# Mutating a helical minibinder against a HAD domain protein

A tryptophan, lying between an arginine and a second tryptophan along one loop, is the landmark of this site on a HAD domain-containing protein from Comamonadaceae. The binder facing it was a helical miniprotein of 93 residues. All structures and binding effects described here were computed, and none was measured.

Target sequence: MKTESSPVLFLDFDGVTHPDPCDKDQLFQSLPLIEAVLRRYPGVLVILSTTWRTTHPLDELKDLFSSDIAERVLGGTPLLNLYDLAWYPAPISTRSRQREIEAWLHQNRTLNYPWVAIDDRPWWFESECSNLLVTSAITGFTESDADRLEEMILRRCS

Starting binder: NREAERRFNRLYIVLADYVYFFYELFGDEDPELEELFERFEEFEERFEAEGITEEIYEELERLYRELLRLARRYAAEDPRYLRHLRAMERALQ

The two are predicted to dock like this:
């Protein structure tokens, strides 16, 4: 491998690639900013964490990306049946997205493999999660977020 | 009852997501939402301590209906929130 390791990027859509809520013409308006960072770090692969993965086949979701980035979108996180977890402690809601990410890492890498997530919902992650870049749902991903994303990627490259 | 536990978990997960989501958007502007958020935090402490009891289930349903009432108002004022409202309504069924 040319890069010994690059982090995996777990990418949400609503509130990230566009504001949530937004008008139809705003959908994916911030995706070019995310793609610009990904072009600078070609070792970073993308896994979709978005709920769009539950209603759209992967090929359709990949078509939203530029063709050079689409090749780097490998799949989506597994769907954990959280509704069957009634016996779990109350804080399950504060980590549900992170549990799906960790399941993917366990199945495809190791749990310690470096990763970054972009999400507007910090309550689905552990408190002060260092792997999470939190966007504002009001704006979606911004140029300031792009600077932060680059920093987080660089810290996780070996 | 397995079915009741699945329903509890469904309502809890959806409630938690939308109470935080709307709080980020409207918490500074809507005192009813601010109060609802405080009640939700108290509910979470009790739920963590007691697990699923009849009283905990009843409080979950009260919080859910209250948030749904606010969501109906938000969607009436801005139709872009109809998707969120419909998701919450589906989870009740």
């Amino acid at each position: 491998m040319k890069t010994e390791s690059s982090p995996v990027l777990f990418l949400d859509f609503d509130g990230v690639t566009h504001p949530d809520p937004c008008d139809k013409d705003q959908l994916f308006q911030s995706l070019p900013l995310i793609e610009a960072v990904l072009r600078r770090y070609p070792g970073v692969l993308v896994i979709l964490s978005t709920t769009w993965r539950t209603t759209h086949p992967l090929d359709e979701l990949k078509d939203l990306f530029s063709s050079d980035i689409a090749e780097r979108v490998l799949g989506g996180t597994p769907l954990l049946n959280l509704y069957d977890l009634a016996w779990y402690p109350a804080p399950i809601s504060t980590r549900s997205r992170q549990r799906e990410i960790e399941a993917w890492l366990h199945q495809n890498r190791t749990l310690n493999y470096p990763w970054v997530a972009i999400d507007d919902r910090p309550w689905w992650f552990e408190s002060e999660c260092s792997n999470l870049l939190v966007t504002s749902a009001i704006t979606g991903f911004t140029e300031s977020d792009a600077d932060r994303l680059e920093e987080m990627i660089l810290r996780r490259c070996s | 009852n397995r079915e009741a536990e699945r329903r509890f978990n469904r309502l809890y997960i959806v409630l938690a997501d939308y109470v935080y989501f709307f709080y980020e958007l409207f918490g500074d502007e809507d005192p009813e939402l601010e109060e609802l958020f405080e009640r939700f935090e108290e509910f979470e402490e009790r739920f963590e301590a007691e697990g699923i009891t009849e009283e905990i289930y009843e409080e979950l349903e009260r919080l859910y209906r209250e948030l749904l009432r606010l969501a109906r108002r938000y969607a009436a004022e801005d139709p872009r929130y109809l998707r969120h409202l419909r998701a919450m309504e589906r989870a009740l069924q």

Each candidate was made by mutating the incumbent, the best design up to that point, and was compared with it.

## 1. D17L and E48R

The candidate carrying D17L and E48R was predicted to bind far worse. Binder Asp17, in helix 1, had formed a salt bridge with the target's Arg121, hydrogen-bonded to Trp123 and Trp124, and rested against Arg121 and Trp124. Binder Glu48, in helix 2, had only grazed the target's Ala90 and Pro91. The candidate could not be placed reliably. Leucine offers neither charge nor hydrogen bonds, making D17L the likelier cause, though the mutations were not separated.

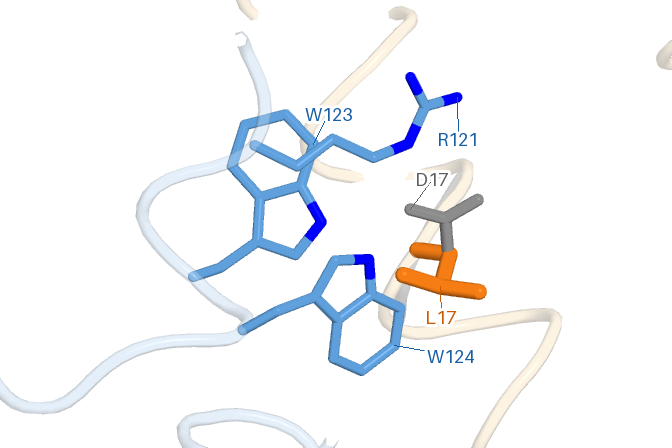
D17L laid onto the earlier design's pose near target Arg121, Trp123 and Trp124, with the old side chain gray, the new one orange and target residues blue. In every panel, a dashed line is a polar contact in that particular model; the description keeps to bonds found in a majority of the models.

## 2. D17F

On its own, D17F was far inferior by the score, and again no trustworthy binding mode emerged. An aromatic ring might seem a good partner for the target's two tryptophans, but their ring NH groups can also donate hydrogen bonds. A small carboxylate can accept these while pairing with arginine; phenylalanine cannot.

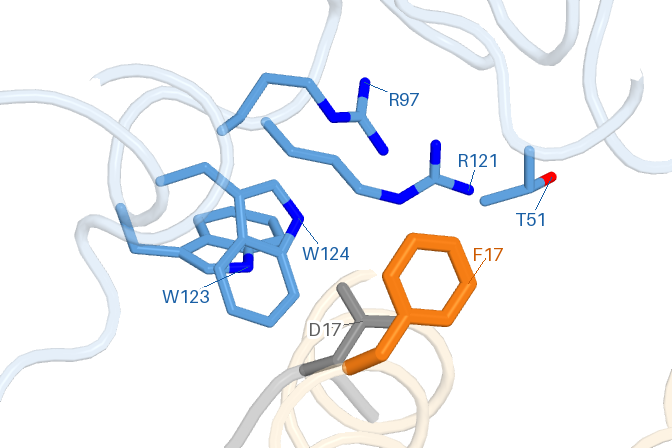
D17F with target Thr51, Arg97, Arg121, Trp123 and Trp124.

## 3. I13W and D17M

Combining I13W with D17M gave much worse predicted binding. Binder Ile13, a turn from Asp17, had nestled against the target's Leu82 and Tyr83, but the candidate had no dependable pose. Tryptophan may have been too bulky, although losing the aspartate could have been enough by itself.

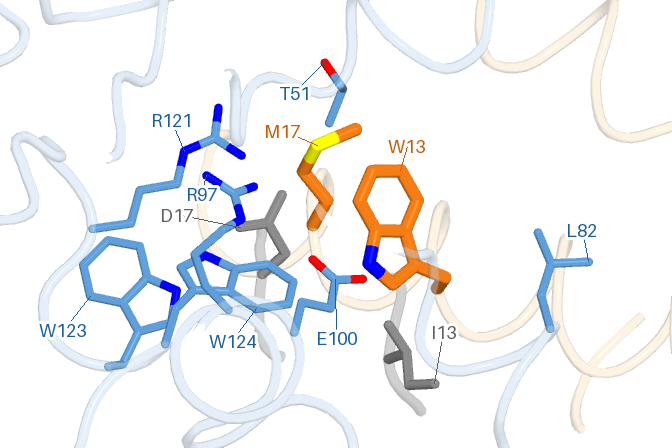
I13W and D17M among target residues including Leu82, Arg121, Trp123 and Trp124.

## 4. F21Q

F21Q was also predicted to bind far worse. Binder Phe21, in helix 1, had lain against the target's Asp20, Arg121 and Trp123. With glutamine there, the complex could not be modelled with confidence, suggesting that a flexible polar side chain was a poor substitute for a broad, flat ring.

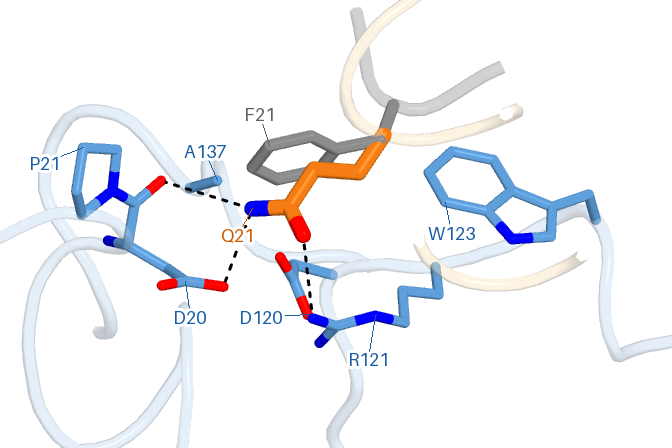
F21Q among target residues including Asp20, Arg121 and Trp123.

## 5. R2E and R80S

Together, R2E and R80S were inferior by the score. Binder Arg2 had held the target's Asp84 through a salt bridge and a backbone hydrogen bond; glutamate, which shares aspartate's charge, made no lasting contact. In helix 4, binder Arg80 had covered the target's Pro21 and Cys22, whereas the shorter serine reached only Pro21. Either loss may have outweighed a new contact between binder Ile13 and target Ile92.

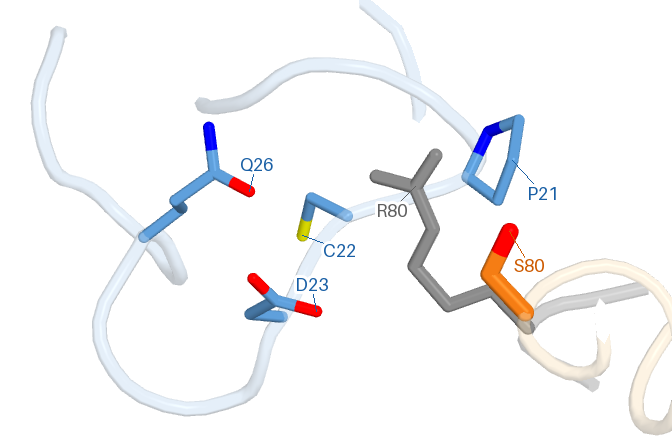
R80S with target Pro21, Cys22, Asp23 and Gln26.

## 6. R6H and E48F

Predicted binding was worse with R6H and E48F. Binder Arg6, in helix 1, had formed another salt bridge to the target's Asp84. Histidine, shorter and mostly uncharged, leaned on target Tyr83 instead, while binder Phe48 found no stable partner. The lost ion pair is a plausible but unisolated cause.

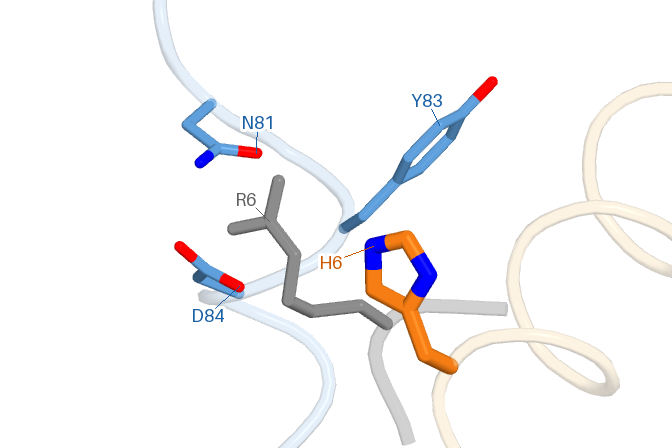
R6H with target Asn81, Tyr83 and Asp84.

## 7. Y20E

Y20E left the score essentially unchanged. Binder Tyr20, in helix 1, had touched the target's Trp123, and glutamate did too. The contact apparently did not need an aromatic ring, but the tie left the incumbent in place.

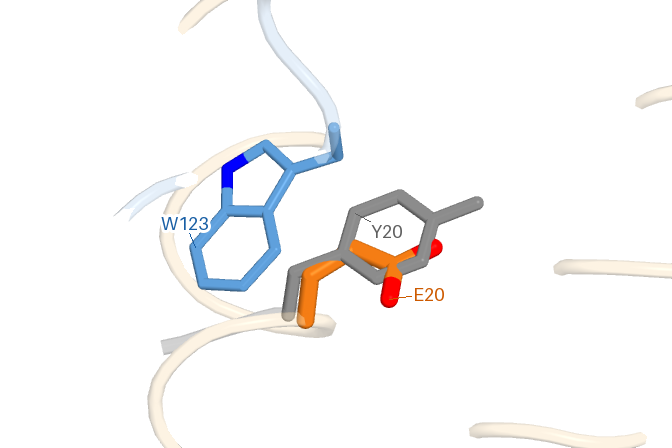
Y20E beside target Trp123.

## 8. F21M

The F21M candidate was predicted to bind worse. Methionine kept the contact with the target's Trp123 but lost Asp20 and Arg121, and the binder shifted. The setback was smaller than with glutamine, so a nonpolar chain seemed to replace part of what the ring supplied.

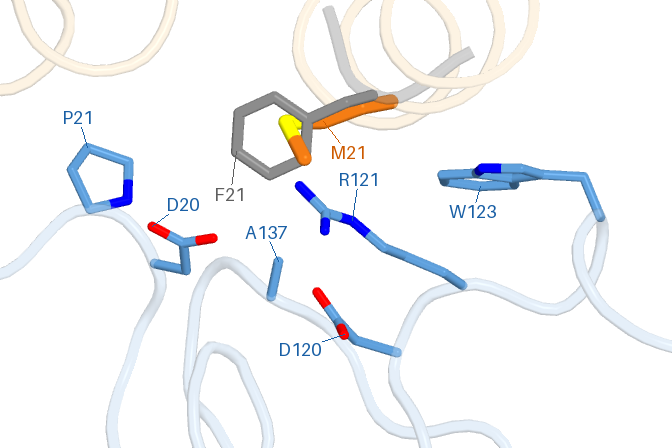
F21M among target residues including Asp20, Arg121 and Trp123.

## 9. D17N

With D17N, the design was far inferior by the score. Asparagine hydrogen-bonded to the target's Arg121, but the salt bridge and both tryptophan hydrogen bonds disappeared. The binder moved, its Arg6 losing target Asp84 and its Asn9 losing target Tyr83. Because asparagine nearly matches aspartate in shape, this pointed to the charged carboxylate itself as the important feature.

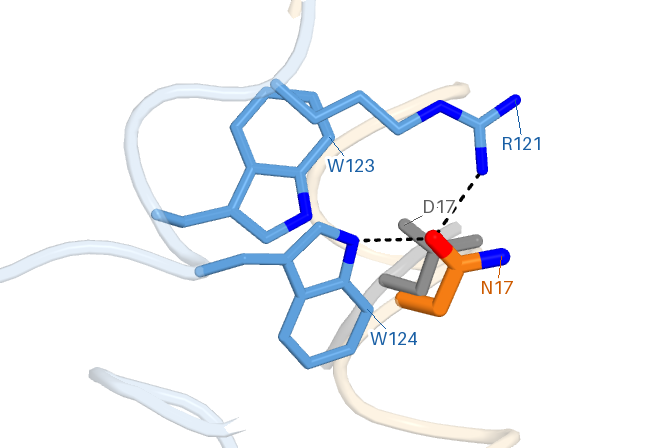
D17N with target Arg121, Trp123 and Trp124.

## 10. R2K and Y12F

R2K with Y12F was predicted to bind about as well as the incumbent, which stayed. Binder Lys2 kept none of arginine's hold on the target's Asp84. Further along helix 1, Tyr12 had touched target Ser93, and phenylalanine met Thr94 instead. Unless the changes offset each other, the Arg2 contacts were worth less than they appeared.

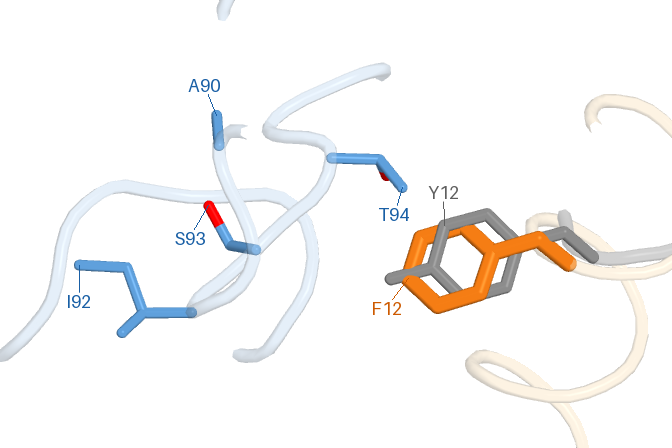
Y12F with target Ala90, Ile92, Ser93 and Thr94.

## 11. E41K and H84N

The pairing of E41K and H84N was far inferior by the score. Binder Glu41, in helix 2, had no persistent target contact, while binder His84, in helix 4, had hydrogen-bonded to the target's Asp20. No convincing pose remained. Asparagine may have been too short to keep that bond, but the charge reversal at position 41 could also have contributed.

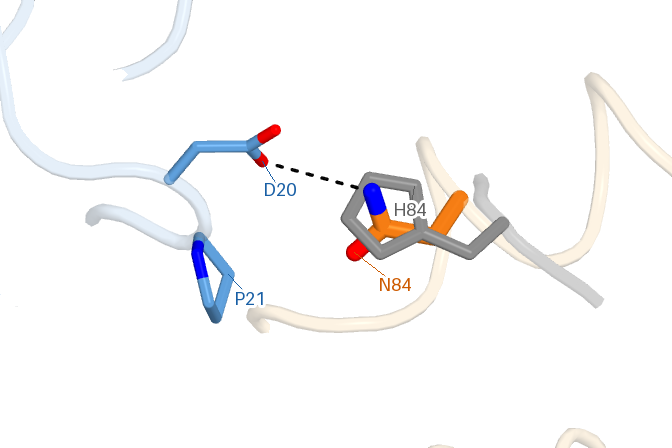
H84N with target Asp20 and Pro21.

## 12. F21T

Predicted binding became far worse with F21T. The small, branched threonine only skimmed the target's Arg121 and Trp123. Binder Asn9, Arg10 and Ile13 all let go of target Tyr83, although binder Arg80 picked up target Asp23. The ring at position 21 therefore seemed to help seat the whole helix.

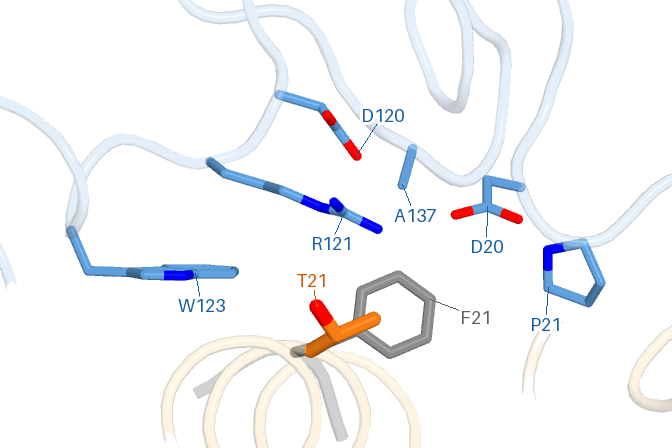
F21T among target residues including Asp20, Arg121 and Trp123.

## 13. Y23Q and Y81F

The candidate with Y23Q and Y81F was predicted to bind better and became the incumbent. Binder position 23, in helix 1, had no regular target contact before or after. In helix 4, Phe81 rested on the target's Pro21 as tyrosine had, a contact that needs no hydroxyl. Binder Tyr12 gained a contact with target Pro91. These small differences did not clearly explain the gain, and neither mutation could be credited alone.

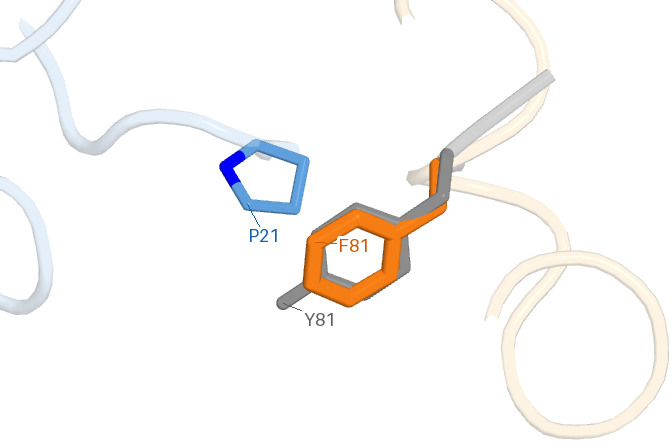
Y81F beside target Pro21.

## 14. L25H

Added to that design, L25H was superior by the score and was carried forward. Binder Leu25, in helix 1, had lain against the target's Ile138. Histidine kept that contact and added a hydrogen bond to the backbone of target Asp20. Neighboring binder Glu24 also gained hydrogen bonds to target Ser136 and the Ala137 backbone. The ring probably suited this spot because it could meet a nonpolar side chain and a polar backbone at once.

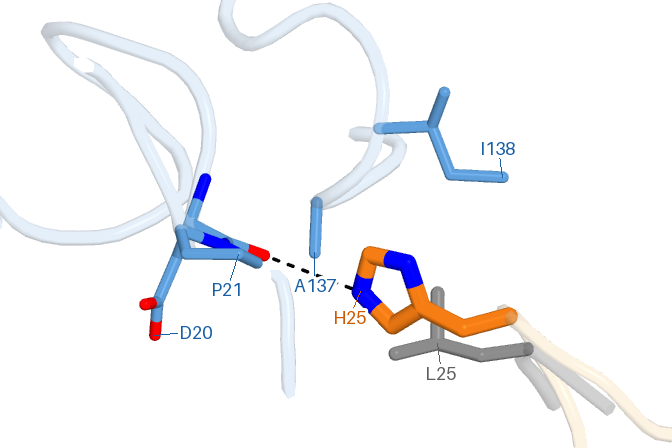
L25H with target Asp20, Pro21, Ala137 and Ile138.

## 15. D17K and F47I

D17K with F47I was predicted to bind worse than the incumbent. Lysine gave up the target's Arg121 and Trp123, forming a salt bridge with Asp14 and touching Thr51 and Trp124. In helix 2, binder Phe47 had contacted target Trp87, whereas isoleucine met Tyr88 and Ile92.

The binder shifted. Its Glu5 and Phe8 reached target Tyr83 and its Asn9 traded Tyr83 for Asn81, while its Arg6 lost target Asp84. The alternative ion pair may have softened the loss of aspartate, but the background and the second mutation also differed from earlier attempts.

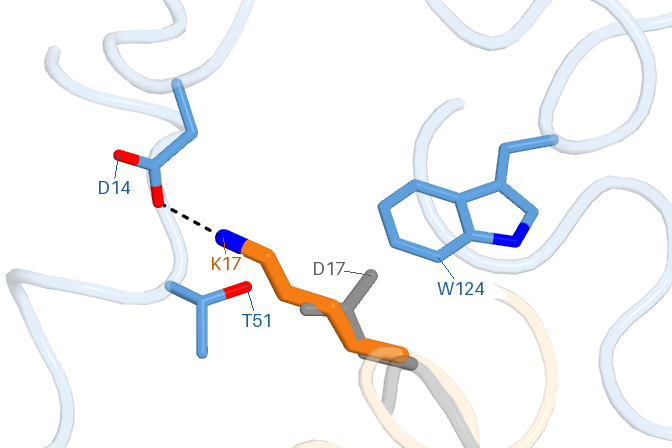
D17K with target Asp14, Thr51 and Trp124, the old binder laid onto the new pose.

## The final design

The best design was candidate 14, carrying Y23Q, L25H and Y81F. It was predicted to bind far better than the starting binder, with a confidently modelled interface.

Final binder: NREAERRFNRLYIVLADYVYFFQEHFGDEDPELEELFERFEEFEERFEAEGITEEIYEELERLYRELLRLARRYAAEDPRFLRHLRAMERALQ

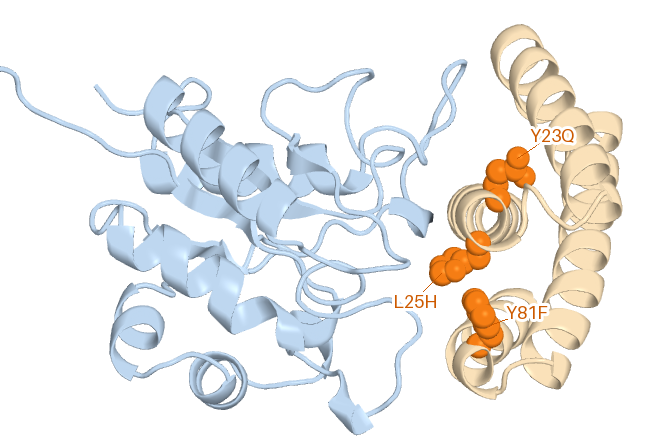
The whole final complex, with the target pale blue, the binder pale orange and side chains differing from the start as orange spheres.

## What this target wants

The predictions favored a small, negatively charged side chain at binder position 17, facing the target's Arg121, Trp123 and Trp124, and a broad aromatic ring at position 21. Every candidate that replaced Asp17 or Phe21 fared worse, even with the similarly shaped asparagine at 17 or nonpolar methionine at 21.

Around the target's Asp20 and Pro21, the favored binder offered hydrogen bonds from His25 and His84, a salt bridge from Arg83, and surface contact from Arg80 and Phe81. At the other end of the site, binder Arg6 paired with target Asp84, while binder Asn9, Arg10 and Ile13 gathered around target Tyr83. Of these supporting positions, only 25 was tested alone.

Binder position 20 tolerated glutamate, and positions 2 and 12 accepted conservative changes together. The predictions argued most firmly against removing the carboxylate at 17 or the ring at 21, and more tentatively against shortening Arg6, Arg80 or His84.